A loop phenylalanine stands out at this site on the PpiC domain of a probable parvulin-type peptidyl-prolyl cis-trans isomerase from Bordetella pertussis. The site also includes strand histidines and leucines, helical segments and charged loops.

Target sequence: KMEYKVRHILVEDEKTANDLLAQVKSNKNKFDDLAKKNSKDPGSAERGGDLGWAPATNYVQPFAEAVTKLKKGQLVDKPVQTQFGWHVIQVDD

The binder is an antibody Fv, with its heavy chain (HC) and light chain (LC) each numbered sequentially.

Starting design: VH: EVTLKESGPALVKPTQTLTLTCTFSGFSLTEFLVAVGWIRQPPGKALEWLANIQKKGSKDYNPSLKNRLTISKDTSKNQVVLTMTNMDPVDTATYYCARIILGAMDVWGQGTMVTVSS VL: DIQMTQSPSSLSASVGDRVTITCLASEDIRKGLAWYQQKPGKAPKLLIYAADKLESGVPSRFSGSGSGTDYTLTISSLQPEDFATYYCQQHRRFPTTFGGGTKVEIK

The two are predicted to dock like this:
């Protein structure tokens, strides 16, 4: 089964997610710091948004669908909405 | 319906190791952004967080107790186990396990009272 | 670690009164705050998460507000079943920490 190394930033509203996505697009090195400062997911925020290695089936469907479309090092084009809020997602590997 | 239940000894002698098991139903630790954690409450006192565990074995410990605590899981049995070494009478408390969603404990077990005395 | 200072430590109020309980965090917790109700001999029950979001099944007389370091739980019209101890919890950073509690007694 294919596994992905995924990181994310979770926020409550789309506007904030778009602002963070724009910042990461301009400088990918900011992802870790932006996750620590902004993410509402305490389980990953202090680890720069790192969710570790997992198959896509471990994620809720909108998130899983976004992950399977990304290549190594690729960031989503738009924030992804789930029942938990809005996600900025990057596949590291 | 989501439920959690703590089990373990009611009485532990000083210096012994406490082992508590949380058995839960109605959810799984494989679910997105779900954790199980342990919280204790000495009689008449405030709540104190002890440890969390998520899928893939991500673990967080209260740093004031981290060298005494070990948290582990058996996802197939819907169980989480907490081990606390070198128990002392000040550790006398009700111990709770809880489901945690984005940091908030949305469902709690009934709690189990652990008394530490000789 | 983030200290949570909860006030008052206890209060007495009459049925129908508006009750306000406050929590002060030692640093900005960006609405990463929950409120719990605990009745004697029972486990805590989640009332409010993310500072102002009402947990399913919790009566609408309970509300949360605040941002930054200052947070408030309000009971708009106190009922007899609201006699309990209330705790705040910051869930912004580990270790997650609780306030000292507010005991609400009905007079």
């Amino acid at each position: 089964k294919m596994e992905y190394k995924v990181r994310h930033i979770l926020v409550e509203d789309e506007k904030t997610a778009n602002d963070l996505l724009a910042q990461v697009k301009s400088n990918k090195n900011k992802f870790d710091d932006l996750a620590k400062k902004n993410s509402k997911d305490p389980g990953s925020a202090e680890r720069g948004g790192d969710l570790g290695w997992a198959p896509a089936t471990n994620y809720v469907q909108p998130f899983a669908e976004a992950v399977t479309k990304l290549k190594k090092g690729q960031l989503v084009d738009k924030p992804v909405q789930t029942q938990f809020g809005w996600h900025v997602i990057q596949v590291d590997d | 319906e989501v439920t959690l239940k703590e089990s373990g000894p009611a009485l532990v002698k000083p210096t012994q190791t406490l082992t508590l098991t949380c058995t839960f139903s109605g959810f799984s630790l494989t679910e997105f952004l779900v954790a199980v954690g342990w919280i204790r409450q000495p009689p008449g006192k405030a709540l104190e967080w002890l440890a969390n565990i998520q899928k893939k074995g991500s673990k967080d410990y209260n740093p004031s107790l981290k060298n005494r605590l070990t948290i582990s899981k058996d996802t197939s049995k819907n169980q989480v186990v907490l081990t606390m070494t070198n128990m002392d009478p000040v550790d006398t408390a009700t111990y709770y396990c809880a489901r945690i969603i984005l940091g908030a404990m949305d469902v709690w077990g009934q709690g189990t009272m652990v008394t530490v005395s000789s | 670690d983030i200290q949570m200072t909860q006030s008052p430590s206890s209060l007495s109020a009459s049925v129908g009164d508006r009750v306000t309980i406050t929590c002060l965090a030692s640093e900005d917790i960006r609405k990463g705050l929950a409120w719990y109700q605990q009745k004697p001999g029972k486990a805590p029950k989640l009332l409010i998460y993310a500072a102002d979001k009402l947990e399913s099944g919790v009566p609408s007389r309970f509300s949360g507000s605040g941002s930054g370091t200052d947070y408030t739980l309000t009971i708009s019209s106190l009922q007899p079943e609201d006699f309990a101890t209330y705790y705040c919890q910051q869930h912004r950073r580990f270790p997650t920490t609780f306030g000292g509690g507010t005991k609400v007694e009905i007079k």

All structures and binding outcomes here are computed, and none is measured. Each step makes one substitution in the reference, the best design up to that point.

## Step 1: HC G103W

HC Gly103 lies in CDR-H3, and its contacts are unknown because the starting design cannot be placed reliably on the target. Introduced into this binder, G103W is a predicted setback for binding. The variant's placement is also uncertain, so contacts offer no explanation.

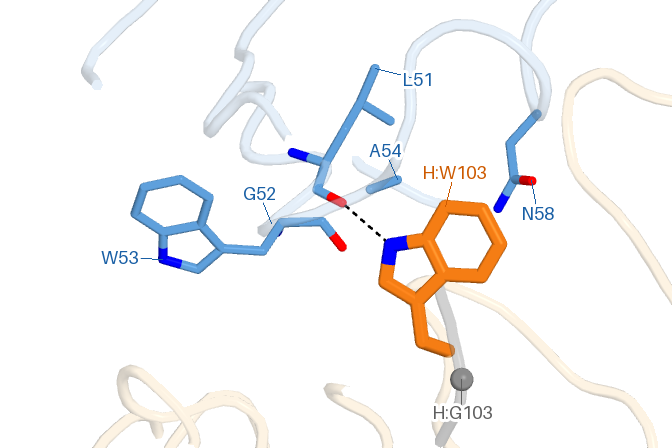
HC G103W near target Leu51, Trp53 and Asn58, with the old binder overlaid on the new pose (old side chain gray, new orange, target blue). Each close-up shows one of several predicted models, with close polar atoms joined by dashes; some don't hold up in repeat predictions, and the text doesn't count them.

## Step 2: LC F94P

Proline replaces LC Phe94 in CDR-L3, whose partners are likewise unresolved. Were the binder to take on F94P, the expected result would be weaker binding. No dependable pose emerges, though losing the ring or constraining the backbone could be responsible.

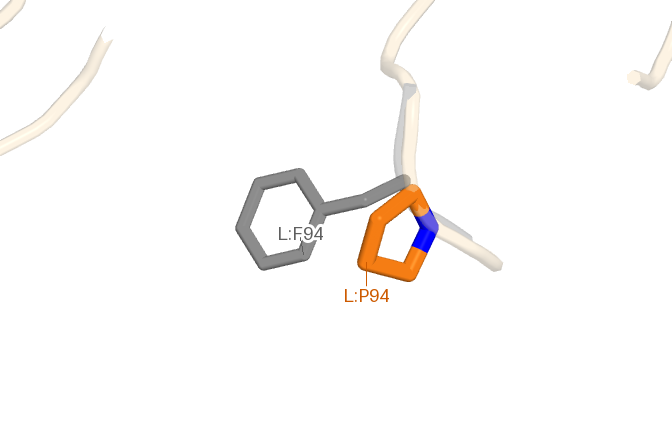
LC F94P, with the old binder overlaid on the new pose and no target residue close enough to draw.

## Step 3: HC L102E

HC Leu102 in CDR-H3, also without assignable contacts, becomes glutamate. The prediction makes L102E a loser for binding, and the start remains the reference. Charge may be unwelcome here, but the pose is too uncertain to show why.

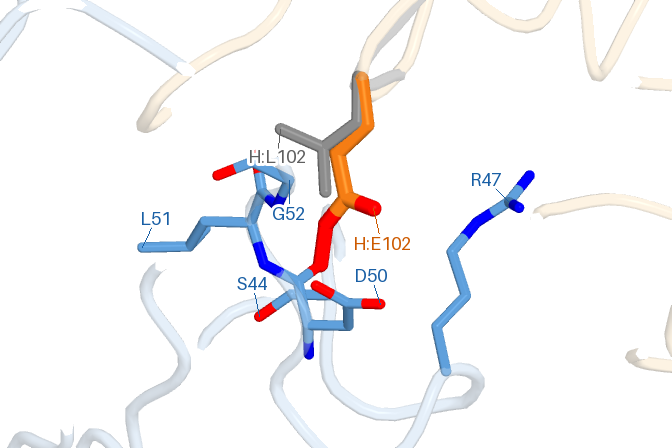
HC L102E near target Arg47, Asp50 and Leu51, with the old binder overlaid on the new pose.

## Step 4: HC K55W

Tryptophan replaces HC Lys55, a CDR-H2 residue with no established partners. K55W is predicted to strengthen binding greatly, and the variant becomes the reference. The binder now has a defined pose, with HC Trp55 against target Asn58 and Tyr59. The broad, rigid ring probably provides an anchoring surface that flexible lysine cannot.

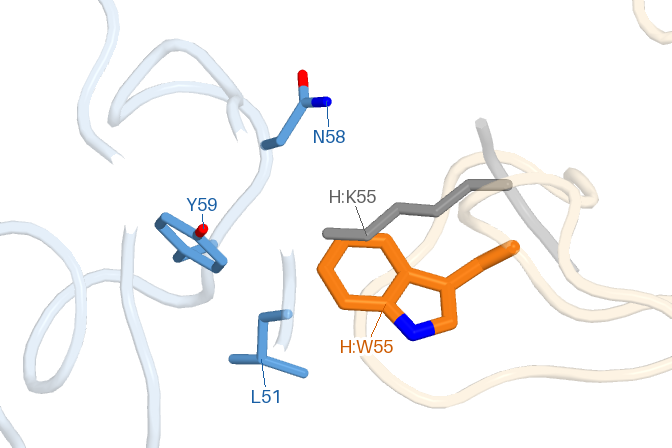
HC K55W with target Leu51, Asn58 and Tyr59.

## Step 5: HC L102K

HC Leu102, now resting on target Leu10, Asp41 and Phe84, becomes lysine. Given L102K, the variant is expected to fall short of the reference in binding.

Lysine keeps the contacts with target Leu10 and Phe84 but loses Asp41. It adds a salt bridge to target Glu12 and a hydrogen bond to the Phe84 backbone, while HC Leu33 reaches target His8. These gains may not repay the cost of stripping water from a charge beside nonpolar residues.

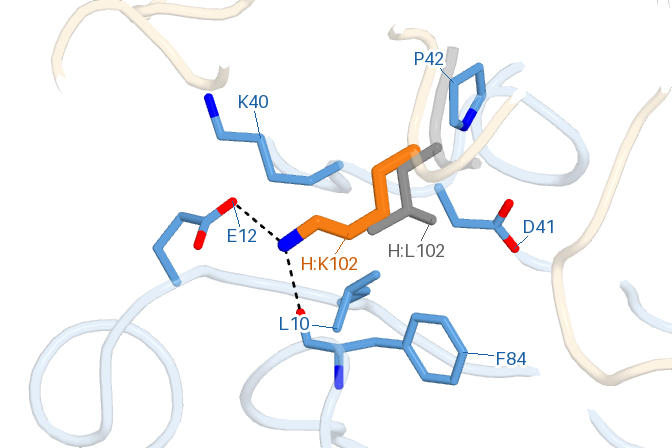
HC L102K with target Leu10, Glu12, Asp41 and Phe84.

## Step 6: HC W55L

Leucine replaces HC Trp55, which lies against target Asn58 and Tyr59. In this binder, W55L is a large setback for predicted binding. The defined pose disappears, suggesting that hydrophobicity alone is insufficient and that the ring's size or flatness matters.

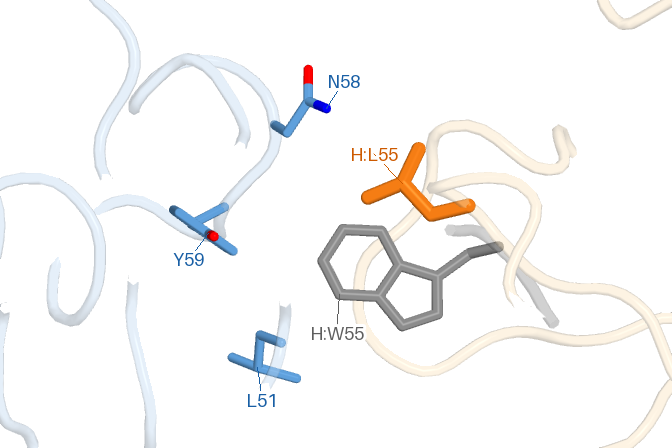
HC W55L with target Leu51, Asn58 and Tyr59.

## Step 7: LC T96F

LC Thr96 in CDR-L3 makes no consistent contact with the target. Were the binder to take on T96F, the computed result would be better binding, so the substitution is kept. The new ring meets target Pro42, while HC Gln54 gains a hydrogen bond to the backbone of target Gly43 and LC Phe94 settles against that glycine. Aromatic rings pair well with proline, and this pairing may help seat the loop.

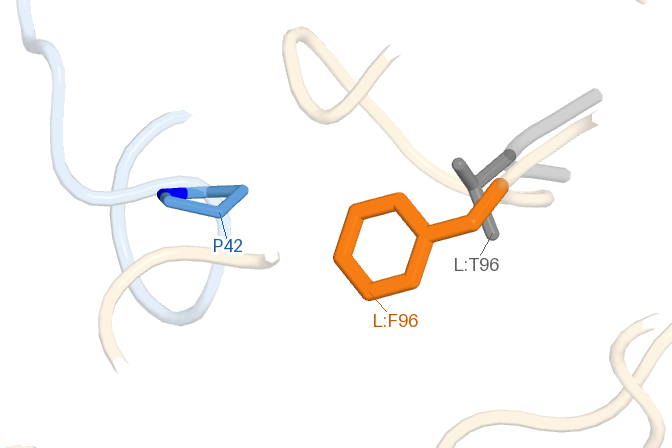
LC T96F with target Pro42.

## Step 8: HC S58F

HC Ser58 in CDR-H2, which only grazes target Arg47, becomes phenylalanine. S58F is a predicted winner for binding and joins the reference. The ring lies against target Arg47 and Leu51, probably covering nonpolar surface that serine is too small to reach.

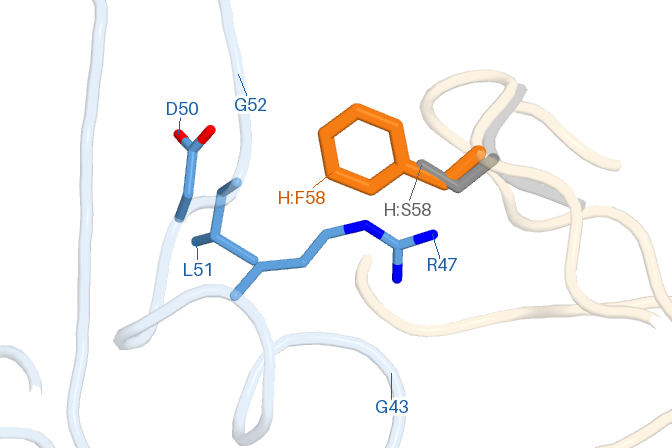
HC S58F with target Arg47, Asp50 and Leu51.

## Step 9: HC T30S

Serine replaces HC Thr30 in CDR-H1, which brushes target Asn58. The prediction is that T30S leaves binding about unchanged, and the reference stands. Serine makes the same faint contact, so the threonine methyl appears to contribute little.

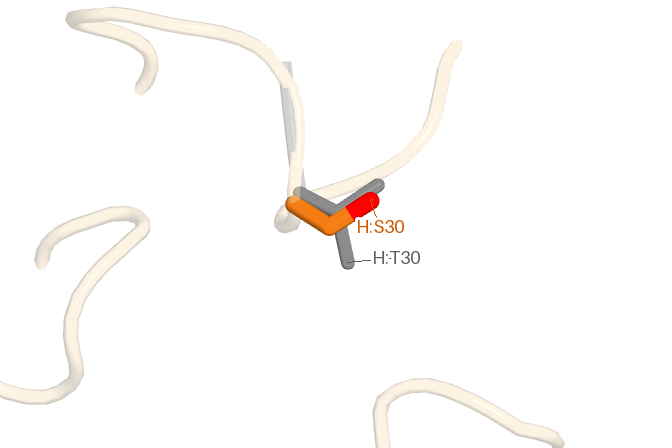
HC T30S, with no target residue near enough to draw.

## Step 10: HC I101L

HC Ile101 in CDR-H3 has marginal contact with target Phe84. Given I101L, the variant is expected to roughly equal the reference in binding, and it is not kept. Leucine has no persistent partner, suggesting that the original contact matters little.

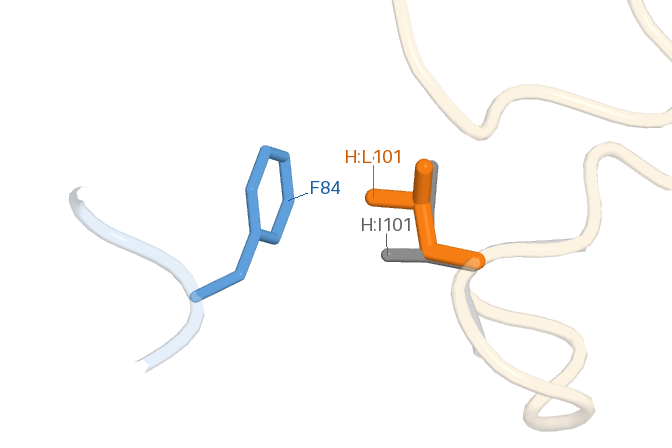
HC I101L with target Phe84.

## Step 11: HC F32Y

HC Phe32 in CDR-H1 nestles among target Tyr59, Val60, Phe63, Phe84 and His87. Introduced here, F32Y is a setback for modelled binding. Tyrosine retains those contacts and hydrogen-bonds to target His8 and His87, while HC Phe58 gains contact with target Asp50. Burying a hydroxyl in this largely hydrophobic pocket may cost more than the new bonds return.

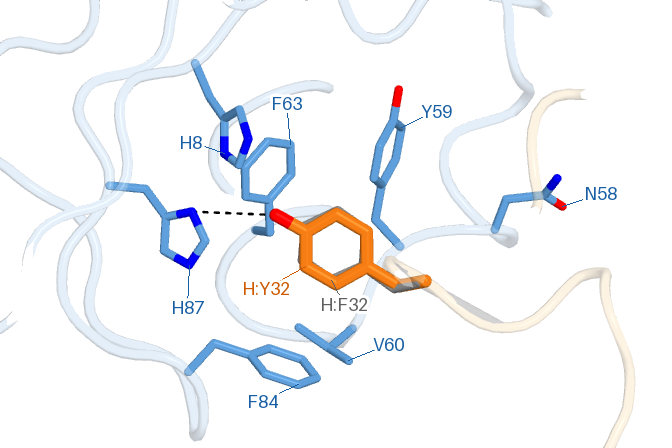
HC F32Y with target His8, Tyr59, Val60, Phe63, Phe84 and His87.

## Step 12: HC K56N

HC Lys56 in CDR-H2 hydrogen-bonds to the backbones of target Leu51 and Trp53 and leans on Ala54. Were the binder to take on K56N, predicted binding would improve, so this variant becomes the reference.

Asparagine keeps only the bond to target Leu51. However, HC Trp55 now reaches target Ala54, and HC Phe32 gains contact with target Leu51 and a backbone-to-backbone hydrogen bond with Asn58. The shorter side chain may let these aromatic residues settle more closely.

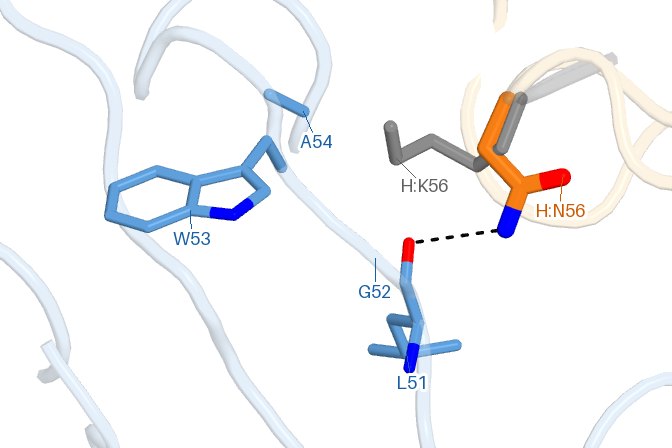
HC K56N with target Leu51, Gly52, Trp53 and Ala54.

## Step 13: HC D60E

HC Asp60 in CDR-H2, which forms a salt bridge with target Arg47, becomes glutamate. D60E is computed to be about neutral for binding and is not adopted. The bridge persists, probably because the flexible side chains absorb the extra length.

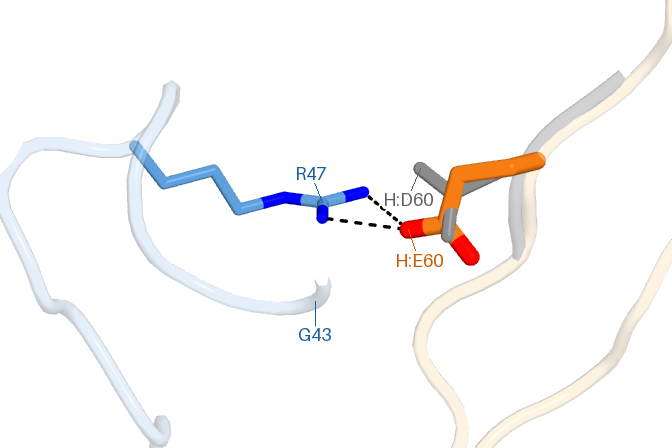
HC D60E with target Gly43 and Arg47.

## Step 14: LC R30M

LC Arg30 in CDR-L1 hydrogen-bonds to the backbones of target Lys37 and Asn38. Its own backbone bonds to target Lys40, whose positive charge lies near the arginine's. R30M is predicted to leave binding much the same, so arginine stays. Methionine touches target Asn38 and preserves the Lys40 bond, and relief of charge repulsion may offset the lost hydrogen bonds.

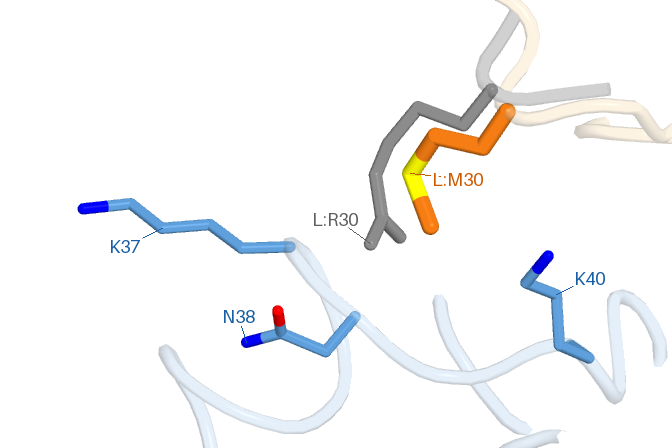
LC R30M with target Lys37, Asn38 and Lys40.

## Step 15: HC T30S

This substitution recurs in a reference that now carries HC Asn56, with HC Thr30 still skimming target Asn58. Given T30S, the variant is again expected to bind about as well as the reference, and threonine stays. The light contact is unchanged, as befits a peripheral position.

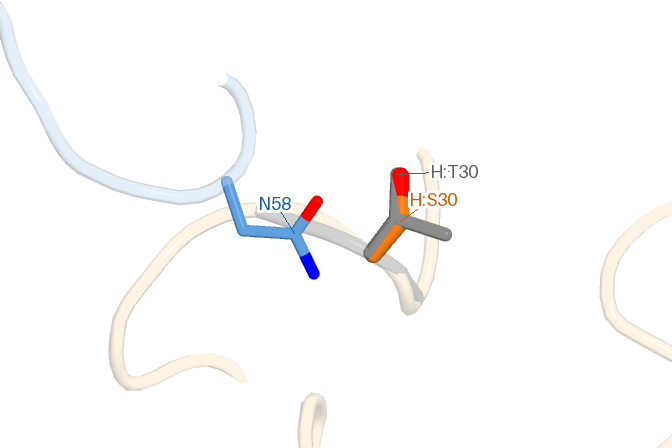
HC T30S with target Asn58.

## Step 16: HC L102I

Isoleucine replaces HC Leu102, which contacts target Leu10, Asp41 and Phe84. In this binder, L102I is a roughly neutral change for predicted binding and is not carried forward. Only the Phe84 contact remains. Since glutamate and lysine both fare worse than leucine, nonpolar character seems to matter more than exact shape.

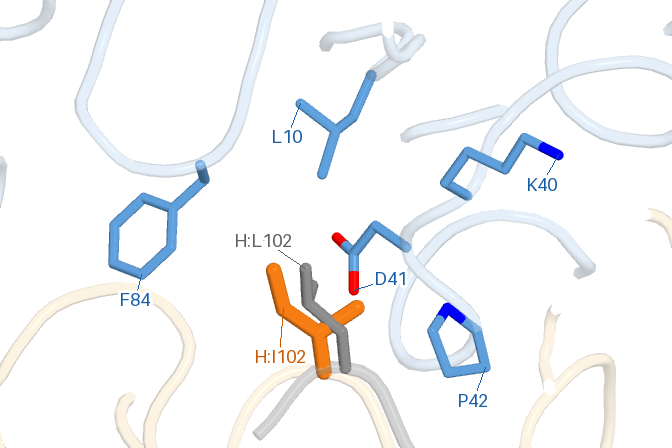
HC L102I with target Leu10, Asp41 and Phe84.

## Step 17: LC F94M

LC Phe94 rests on target Pro42 and Gly43. Were the binder to take on F94M, little change in binding would be expected, and phenylalanine is retained. Methionine only brushes those residues, so the contacts do not explain why it does as well.

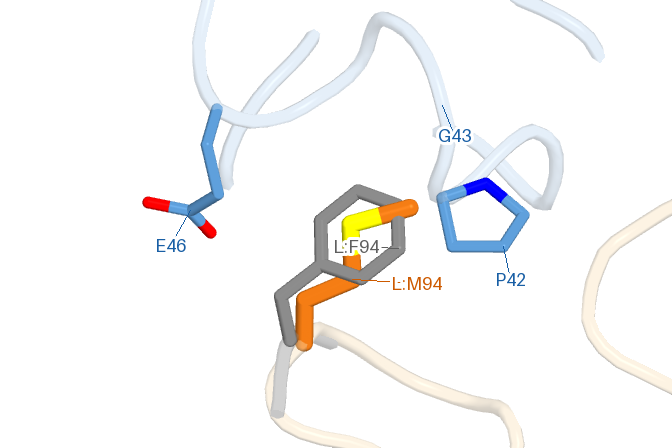
LC F94M with target Pro42, Gly43 and Glu46.

## Step 18: LC K53R

LC Lys53 in CDR-L2, just within reach of target Glu12, becomes arginine. The prediction rates K53R about neutral for binding, leaving the reference as it is. Arginine makes equally slight contact, so this position probably contributes little with either residue.

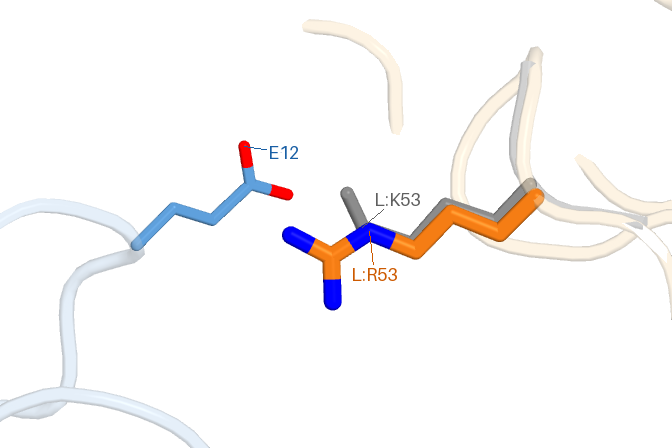
LC K53R with target Glu12.

## The final design

The best design is the reference from step 12, carrying HC K55W, HC K56N, HC S58F and LC T96F. It is predicted to bind far better than the start, with a confidently modelled interface.

Final sequence: VH: EVTLKESGPALVKPTQTLTLTCTFSGFSLTEFLVAVGWIRQPPGKALEWLANIQWNGFKDYNPSLKNRLTISKDTSKNQVVLTMTNMDPVDTATYYCARIILGAMDVWGQGTMVTVSS VL: DIQMTQSPSSLSASVGDRVTITCLASEDIRKGLAWYQQKPGKAPKLLIYAADKLESGVPSRFSGSGSGTDYTLTISSLQPEDFATYYCQQHRRFPFTFGGGTKVEIK

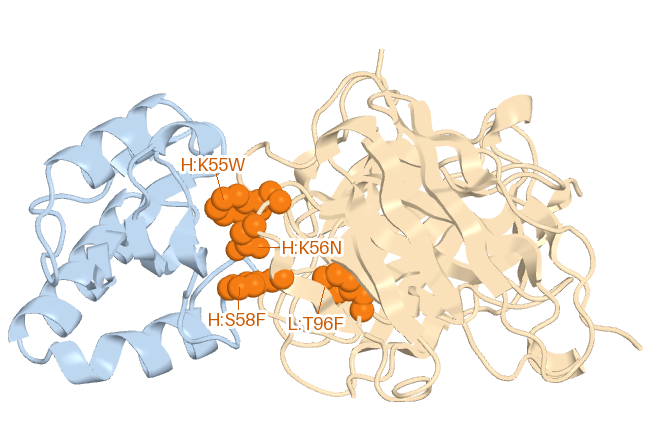
The final complex, with the target pale blue, the binder pale orange and side chains that differ from the start as orange spheres.

## What this target wants

The predictions favor an interface built on aromatic side chains. Tryptophan at HC 55, against target Leu51, Ala54, Asn58 and Tyr59, has the largest effect. Phenylalanine suits HC 32 in the hydrophobic pocket, HC 58 against target Arg47 and Leu51, and LC 96 on target Pro42.

Around these, they favor leucine or isoleucine at HC 102 beside target Phe84, and asparagine over lysine at HC 56. Either acidic residue at HC 60 pairs with target Arg47. HC 30, HC 101, LC 30 and LC 53 tolerate the substitutions tried, and LC 94 accepts methionine.

The predictions argue against lysine or leucine at HC 55, charge at HC 102 and tyrosine at HC 32, even where new polar bonds form. Tryptophan at HC 103 and proline at LC 94 are also disfavored, although that evidence comes only from designs with uncertain poses.